Editing a minibinder against an HxlR family transcriptional regulator

The target is an HxlR family transcriptional regulator from Bacteroidota.

Target sequence: MKQEAAYVCTVKDQEDLKYLQDTLYVISGKWRPQVMVAIYNGNHRYREIAKSIPGITFRMLSKELKEMEMNKLILREQDPDFPKTVTYNLTEYCASLYPLIQTMVKWAKSHREALK

Starting binder sequence: DEKLDAEIAEMFLAGADDSDSNPEDLKDFLREIISDFIDEEEEGLSSEEKYRKVVERLLRVLGEAVEERKDERLELIYPLYLEVVSE

Folding the sequences together gives this model.
């Protein structure tokens, strides 16, 4: 009977905990998931992104975009031709987080059911 | 449109909120704002007409915000905006 052992925690030491904290830092922002989803859904211009996220201010969006760019989650690009449009795009590195995020959502749905 | 002018002022303030005194980064943000508004102009206008309308509106809003002393950091943005639009 081996099914009870399917979930094994391999996080054992301070180095592993530090990497876990890094992951939480990258994915834990009040607005970070909403900005990621907004860009994934085709909103690539600053004002488009702002309009797609209820309650976000321009100040919060500017801060979030800078942080996401520093963490290599998005790429800010400017077209050299008039009107030199600026777009924000998710990176391939950001896409590497999708399986983790999907697992987190699945777990969160189960968690909400458990709390009923 | 008073609601749109307030939104423009808030975008300028978002750019000014950064305590970084790097004028090239701030000018890049100003170009980004201009390009966003150009994309929203009427399709029947030439590129030059769109640019002129956007630049003049943003300059008016920025100038009024500076004159009203809404935020001292806008005084730093105003000359940089003039540099950007003279390109």
């Amino acid at each position: 009977m081996k099914q009870e052992a399917a979930y094994v925690c391999t996080v054992k030491d301070q180095e592993d905990l530090k990497y876990l904290q890094d992951t939480l830092y990258v994915i834990s922002g009040k607005w970070r998931p909403q900005v990621m989803v907004a860009i994934y859904n085709g909103n690539h211009r600053y004002r488009e992104i702002a309009k797609s996220i209820p309650g976000i201010t321009f100040r919060m969006l500017s801060k979030e975009l800078k942080e996401m760019e520093m963490n290599k989650l998005i790429l800010r690009e400017q077209d050299p031709d008039f009107p030199k449009t600026v777009t924000y795009n998710l990176t391939e590195y950001c896409a590497s987080l999708y399986p983790l995020i999907q697992t987190m959502v699945k777990w969160a749905k189960s968690h909400r059911e458990a709390l009923k | 449109d008073e609601k749109l002018d307030a939104e423009i002022a808030e975008m300028f303030l978002a750019g000014a909120d950064d305590s970084d005194s790097n004028p090239e980064d701030l000018k890049d943000f100003l170009r980004e704002i201009i390009s966003d508004f150009i994309d929203e102009e009427e399709e029947g206008l030439s590129s030059e007409e769109k640019y002129r309308k956007v630049v003049e509106r943003l300059l008016r809003v920025l100038g009024e915000a500076v004159e009203e002393r809404k935020d001292e950091r806008l005084e730093l943005i105003y000359p940089l905006y003039l540099e950007v639009v003279s390109e």

Every structure and every verdict on binding here comes from computation rather than measurement.

Is the interaction likely to be reinforced by M11→A + E40→D? The binder's M11 nestles against target Y46, R47 and F58, while its E40 forms a salt bridge with R47.

Prediction: No, likely undermined severely. The variant has no reliable placement. Both side chains shorten, which plausibly leaves a cavity and pulls an acid away from R47.

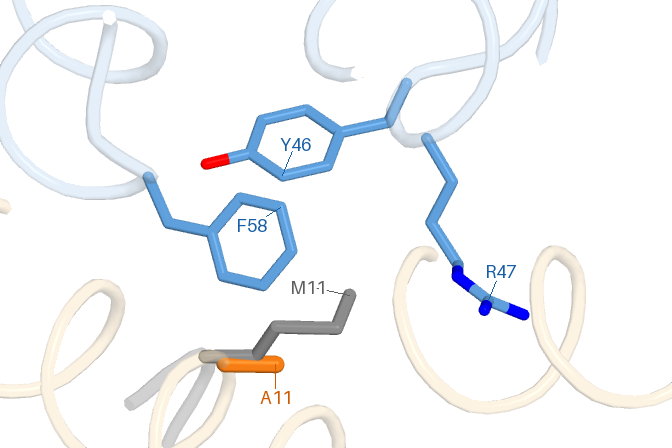
M11→A, with the old side chain in gray, the new in orange, and target Y46, R47 and F58 in blue. Dashes in these pictures mark polar contacts in a single prediction; the text follows the consensus of the predictions, so the two can differ.

Would S35→F + E40→D be preferred over the current lead, still the starting design? Binder S35 makes a backbone hydrogen bond to target R45, and E40 pairs with target R47.

Prediction: No, the lead is expected to bind better. The new contacts are uncertain; the bulky ring, the shorter acid or both could be responsible.

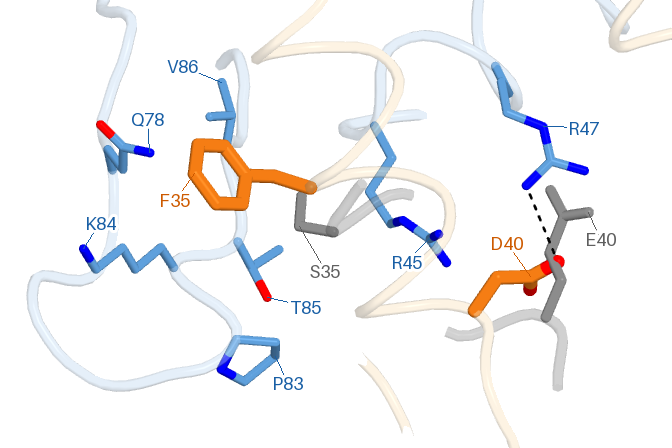
S35→F + E40→D near target R45, R47, T85 and V86.

Would E7→I + F37→G strengthen the binder's grip? Its E7 forms a salt bridge with target R47 and touches target F58, and its F37 rests against R47.

Prediction: No, the modelled grip weakens greatly. No dependable arrangement emerges. Losing both a charge partner and a ring may leave R47 unsupported, and glycine tends to loosen helices.

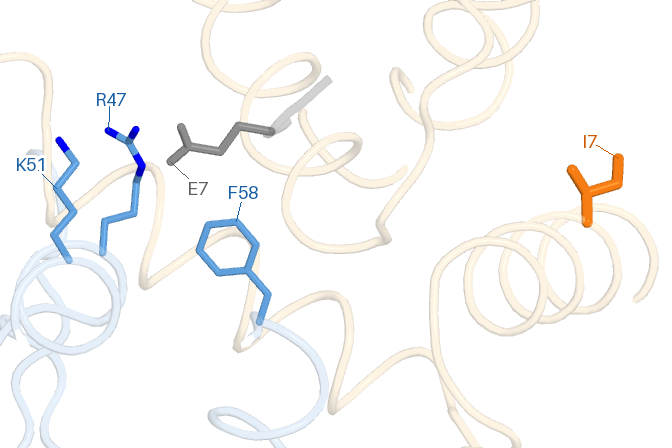
E7→I overlaid on the earlier design's pose, with target R47, K51 and F58.

Is D18→N + F37→D likely to reinforce the interaction? In a binder loop, D18 pairs with target K66, while F37, on the second helix, lies against target R47.

Prediction: No, likely undermined badly. The binding geometry is unresolved. An acid may be a poor substitute for a ring even beside arginine, though the lost charge at 18 could also matter.

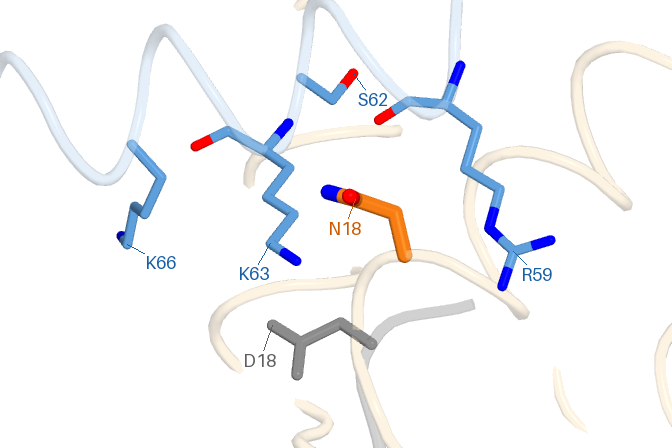
D18→N near target R59, S62, K63 and K66.

Would E7→M + D17→E be preferred for engaging the target? Binder E7 contacts target R47 and F58, and loop residue D17 forms a salt bridge with target R59.

Prediction: No, the lead is computed to bind far better. The variant cannot be placed with confidence. Glutamate keeps the charge at 17, so suspicion falls on the acid lost at 7, but neither edit is isolated.

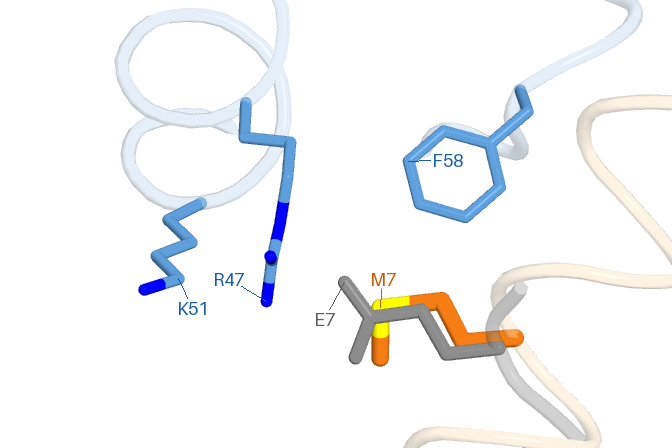
E7→M beside target R47, K51 and F58.

Would E10→F + I38→V tighten the grip? Binder E10 leans on target F58, and binder I38 on target F82 and P83.

Prediction: No, the predicted grip weakens. A ring beside F58 could add packing and the smaller valine could lose some, but without a trustworthy structure the cause stays open.

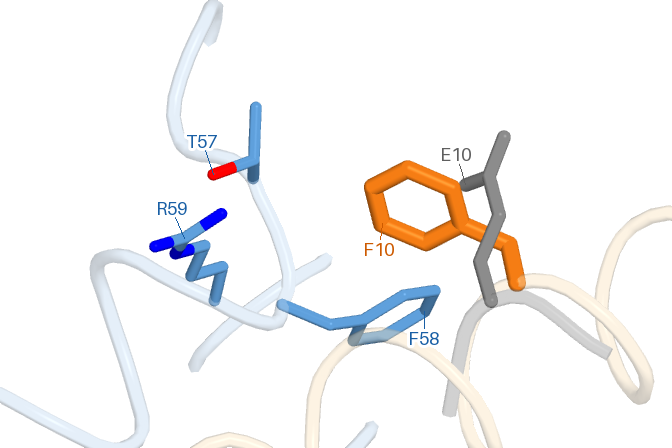
E10→F superimposed on the earlier design's pose, with target T57, F58 and R59.

Is the interaction likely to be reinforced by E32→T + K53→R? Binder E32 meets the target's strands, forming a salt bridge with R76, touching V86 and Y88, and hydrogen bonding to Y88. Binder K53 has no lasting target contact.

Prediction: Yes, likely reinforced, and this variant becomes the current lead. T32 sits against target Y46 and V86 and hydrogen bonds to R76. Binder S35 gains contact with target T85 and a hydrogen bond to the V86 backbone, while binder D36 gains one to the Y46 backbone. Compact threonine may let the second helix settle closer. R53 makes no steady contact, though an indirect contribution is possible.

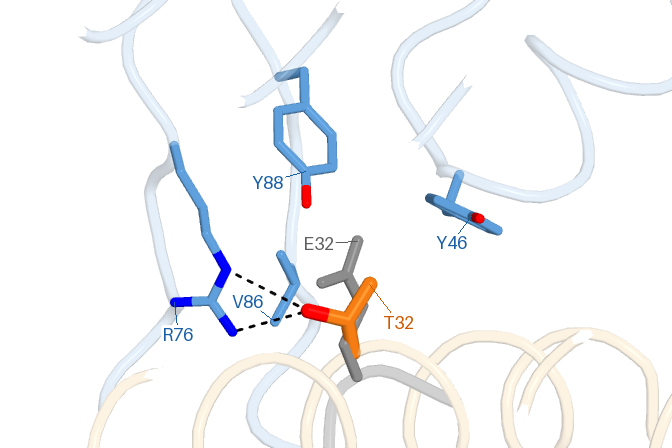
E32→T among target Y46, R76, V86 and Y88.

Would D20→N + D28→N be preferred over this new lead? Binder D20 has no consistent target partner, while D28 lies against target R76 and makes a backbone hydrogen bond to it.

Prediction: Yes, it is expected to bind better, and both edits carry forward. N28 keeps the same contacts, and N20 just grazes target K66. Binder S35 regains its backbone hydrogen bond to target R45, and D36 its salt bridge there. Removing charges may ease repulsion within this very acidic binder.

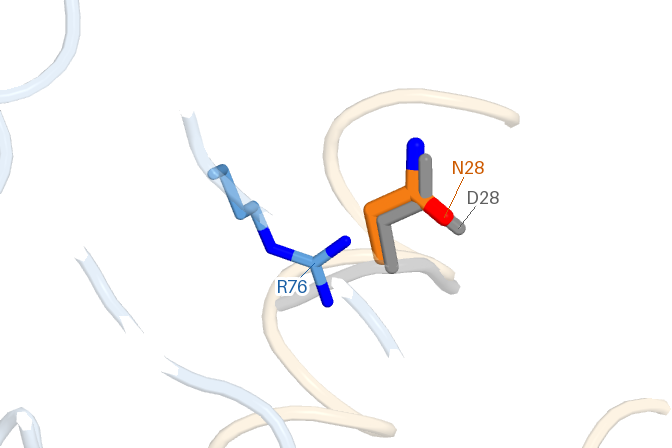
D28→N beside target R76.

Would E10→Y + S47→M strengthen the binder's hold? Its E10 touches target F58, and its S47, on the third helix, touches target F82.

Prediction: No, the modelled hold is much weaker. Y10 only brushes F58, although M47 reaches both F82 and target P83, and binder D18 and D39 gain contacts. Poorer packing at F58 may contribute, but the contacts do not explain so large a drop.

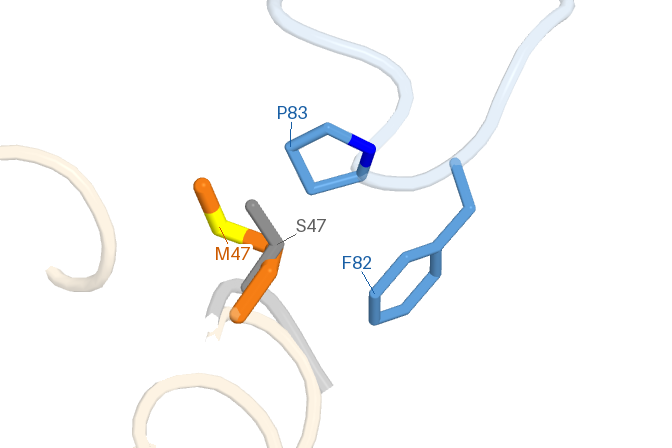
S47→M beside target F82 and P83.

Is D25→E + F29→Q likely to reinforce the interaction? Binder D25 forms a salt bridge with target K66, and binder F29 rests on target Y46.

Prediction: Yes, likely reinforced, so both edits join the current lead. E25 keeps the salt bridge and Q29 hydrogen bonds to Y46, while binder A14 loses touch with target R59. An amide may suit the partly polar tyrosine, and the longer acid may reach K66 more easily; either could account for the gain.

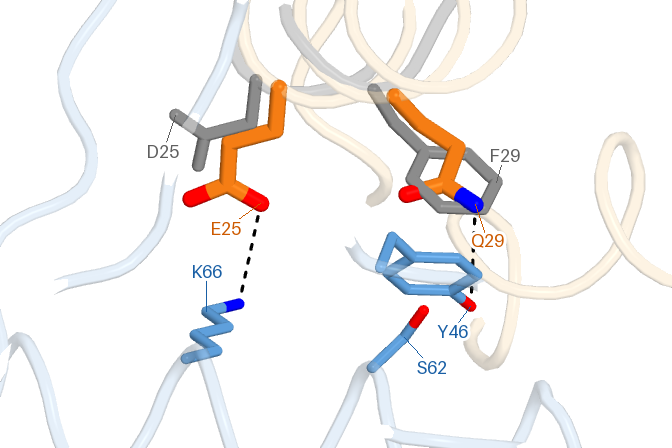
F29→Q + D25→E with target Y46, S62 and K66.

Would E48→P + Y51→W be preferred over the current lead? Both old residues sit on the binder's third helix and touch target F82.

Prediction: No, the lead is predicted to bind far better. The binder shifts on the target, P48 scarcely reaches F82, and W51 has no stable contact. Proline may disturb the helix, or tryptophan may not fit where tyrosine does.

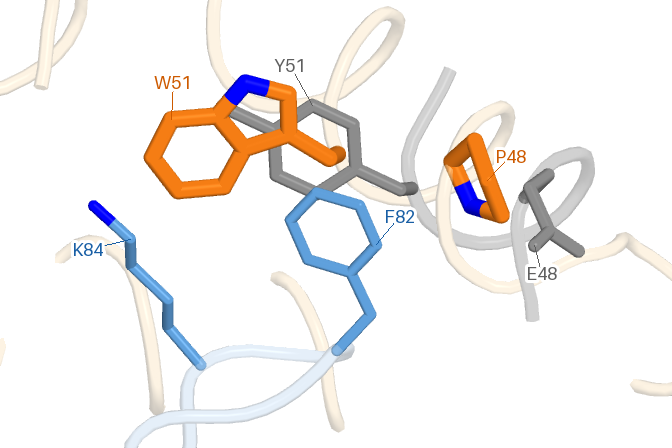
Y51→W + E48→P near target F82 and K84.

Would N28→E + S35→W improve the grip? Binder N28 contacts target R76. Binder S35 tucks against target T85 and V86, hydrogen bonding to R45 and the V86 backbone.

Prediction: No, the computed grip weakens sharply. No credible complex results. Tryptophan probably crowds a site suited to serine, consistent with the earlier phenylalanine variant, though restoring a charge at 28 may also cost something.

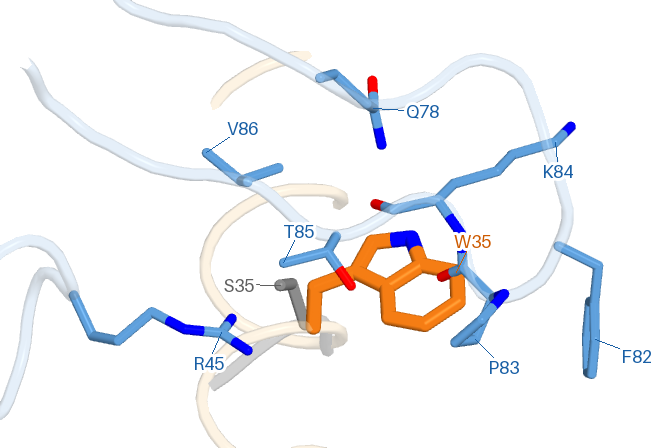
S35→W laid onto the earlier design's pose, with target R45, Q78, T85 and V86.

Is the interaction likely to be reinforced by M11→L + N28→S? Binder M11 touches target Y46, R47 and F58, and N28 lies against target R76.

Prediction: No, likely undermined heavily. The binder's position becomes uncertain. As with alanine, branched leucine may lack methionine's flexible reach, but the serine edit could share the blame.

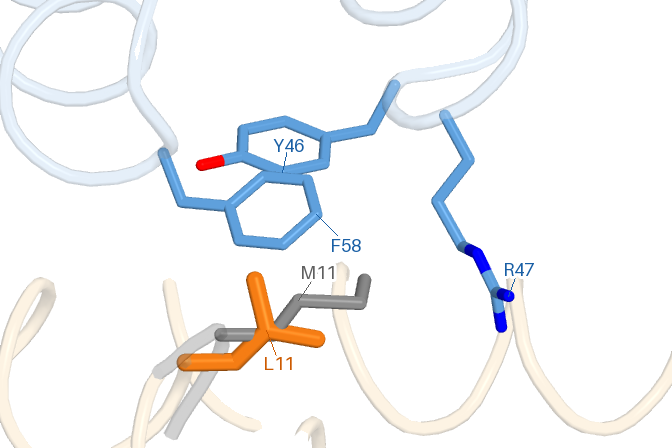
M11→L among target Y46, R47 and F58.

Would D17→Q + Y51→I be the preferred binder? In the current lead, D17 rests against target R59 and Y51 against target F82.

Prediction: No, the lead is expected to bind much better. The new contacts cannot be read reliably. Losing an acid near arginine and losing a ring beside phenylalanine are both plausible costs.

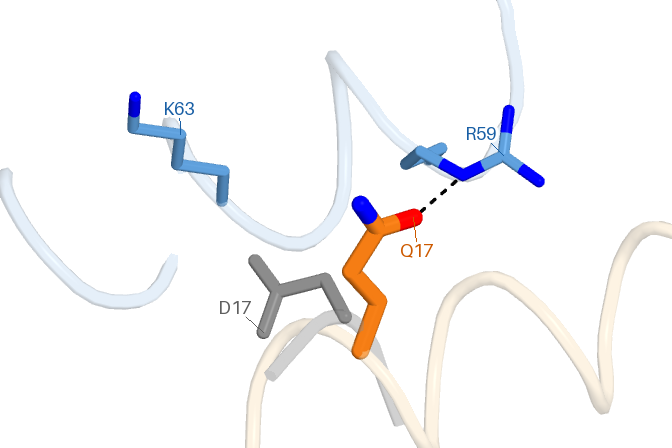
D17→Q near target R59 and K63.

Would N28→S + D36→E strengthen the grip? Binder N28 touches target R76, while binder D36 lies against target Y46 and R47 and hydrogen bonds to their backbone.

Prediction: No, the modelled grip weakens. S28 keeps the backbone bond to R76 and trades packing for another hydrogen bond. E36 retains aspartate's contacts and adds a salt bridge with target R45. These contacts offer no clear explanation for the decline.

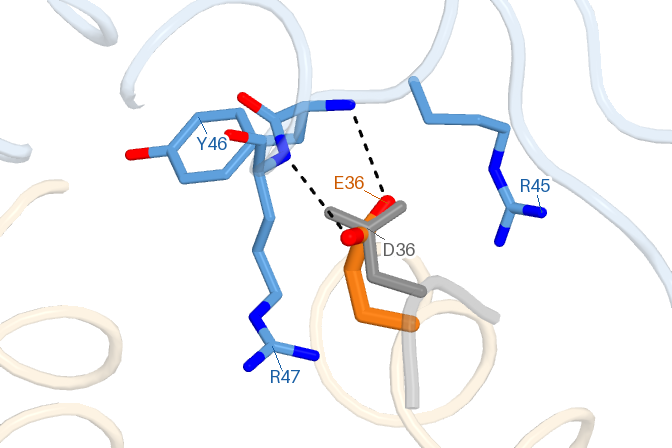
D36→E beside target R45, Y46 and R47.

Is E7→V + D36→T likely to reinforce the interaction? Binder E7 pairs with target R47 and touches F58, and binder D36 holds the backbone of target Y46 and R47.

Prediction: No, likely undermined by a wide margin. How the variant would sit is unclear. Both edits remove acids around R47 and put beta-branched residues into helices, either of which could hurt.

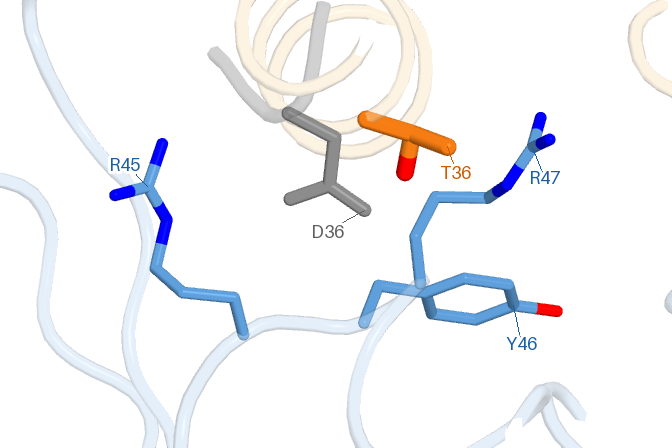
D36→T beside target R45, Y46 and R47.

Would F37→S + D39→G be preferred over the current lead? Binder F37 leans on target R47. Binder D39 forms a salt bridge with target R45, but also lies near the like-charged target E48.

Prediction: No, the lead is computed to bind far better. S37 loses steady contact, G39 hardly meets R45, and binder S35 loses its hydrogen bond to R45, although binder D18 gains contact with target S62. Reduced support for both arginines probably outweighs any relief from repulsion.

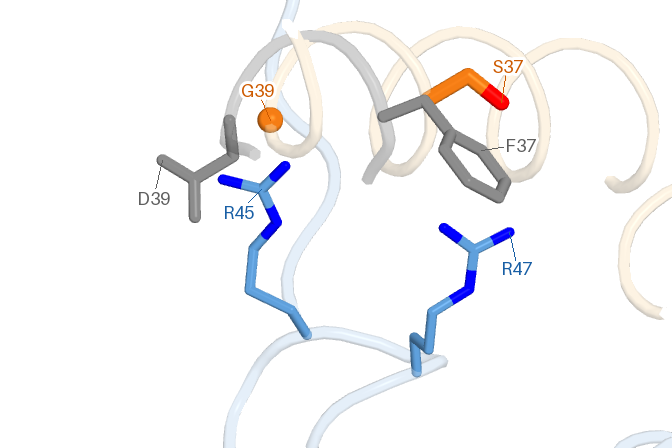
D39→G + F37→S with target R45 and R47.

The best design overall carries D20→N + D25→E + D28→N + F29→Q + E32→T + K53→R. It is predicted to bind far better than the start, with a confidently modelled interface.

Final binder sequence: DEKLDAEIAEMFLAGADDSNSNPEELKNQLRTIISDFIDEEEEGLSSEEKYRRVVERLLRVLGEAVEERKDERLELIYPLYLEVVSE

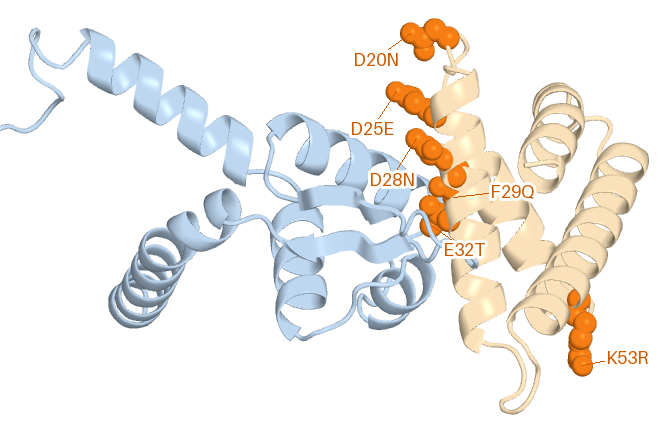
The final complex, with the target in pale blue, the binder in pale orange, and side chains that differ from the start as orange spheres.

The predictions favor a binder that surrounds target R45, Y46 and R47 with both acids and nonpolar packing. On the binder, that means glutamates at 7 and 40, aspartates at 36 and 39, a flexible methionine at 11 and an aromatic ring at 37. Against the target's strands, they favor small hydroxyl-bearing side chains at binder positions 32 and 35, with neutral amides nearby at 28 and 29. At the edges, binder D17 and E25 meet target R59 and K66, while binder I38 and Y51 cover the target loop at P83 and F82.

The predictions disfavor variants that put bulky rings at binder positions 10 or 35, strip acids or packing from around the target's arginines, or alter the third helix where it meets target F82. Because the edits come in pairs, each preference for a single position remains an inference.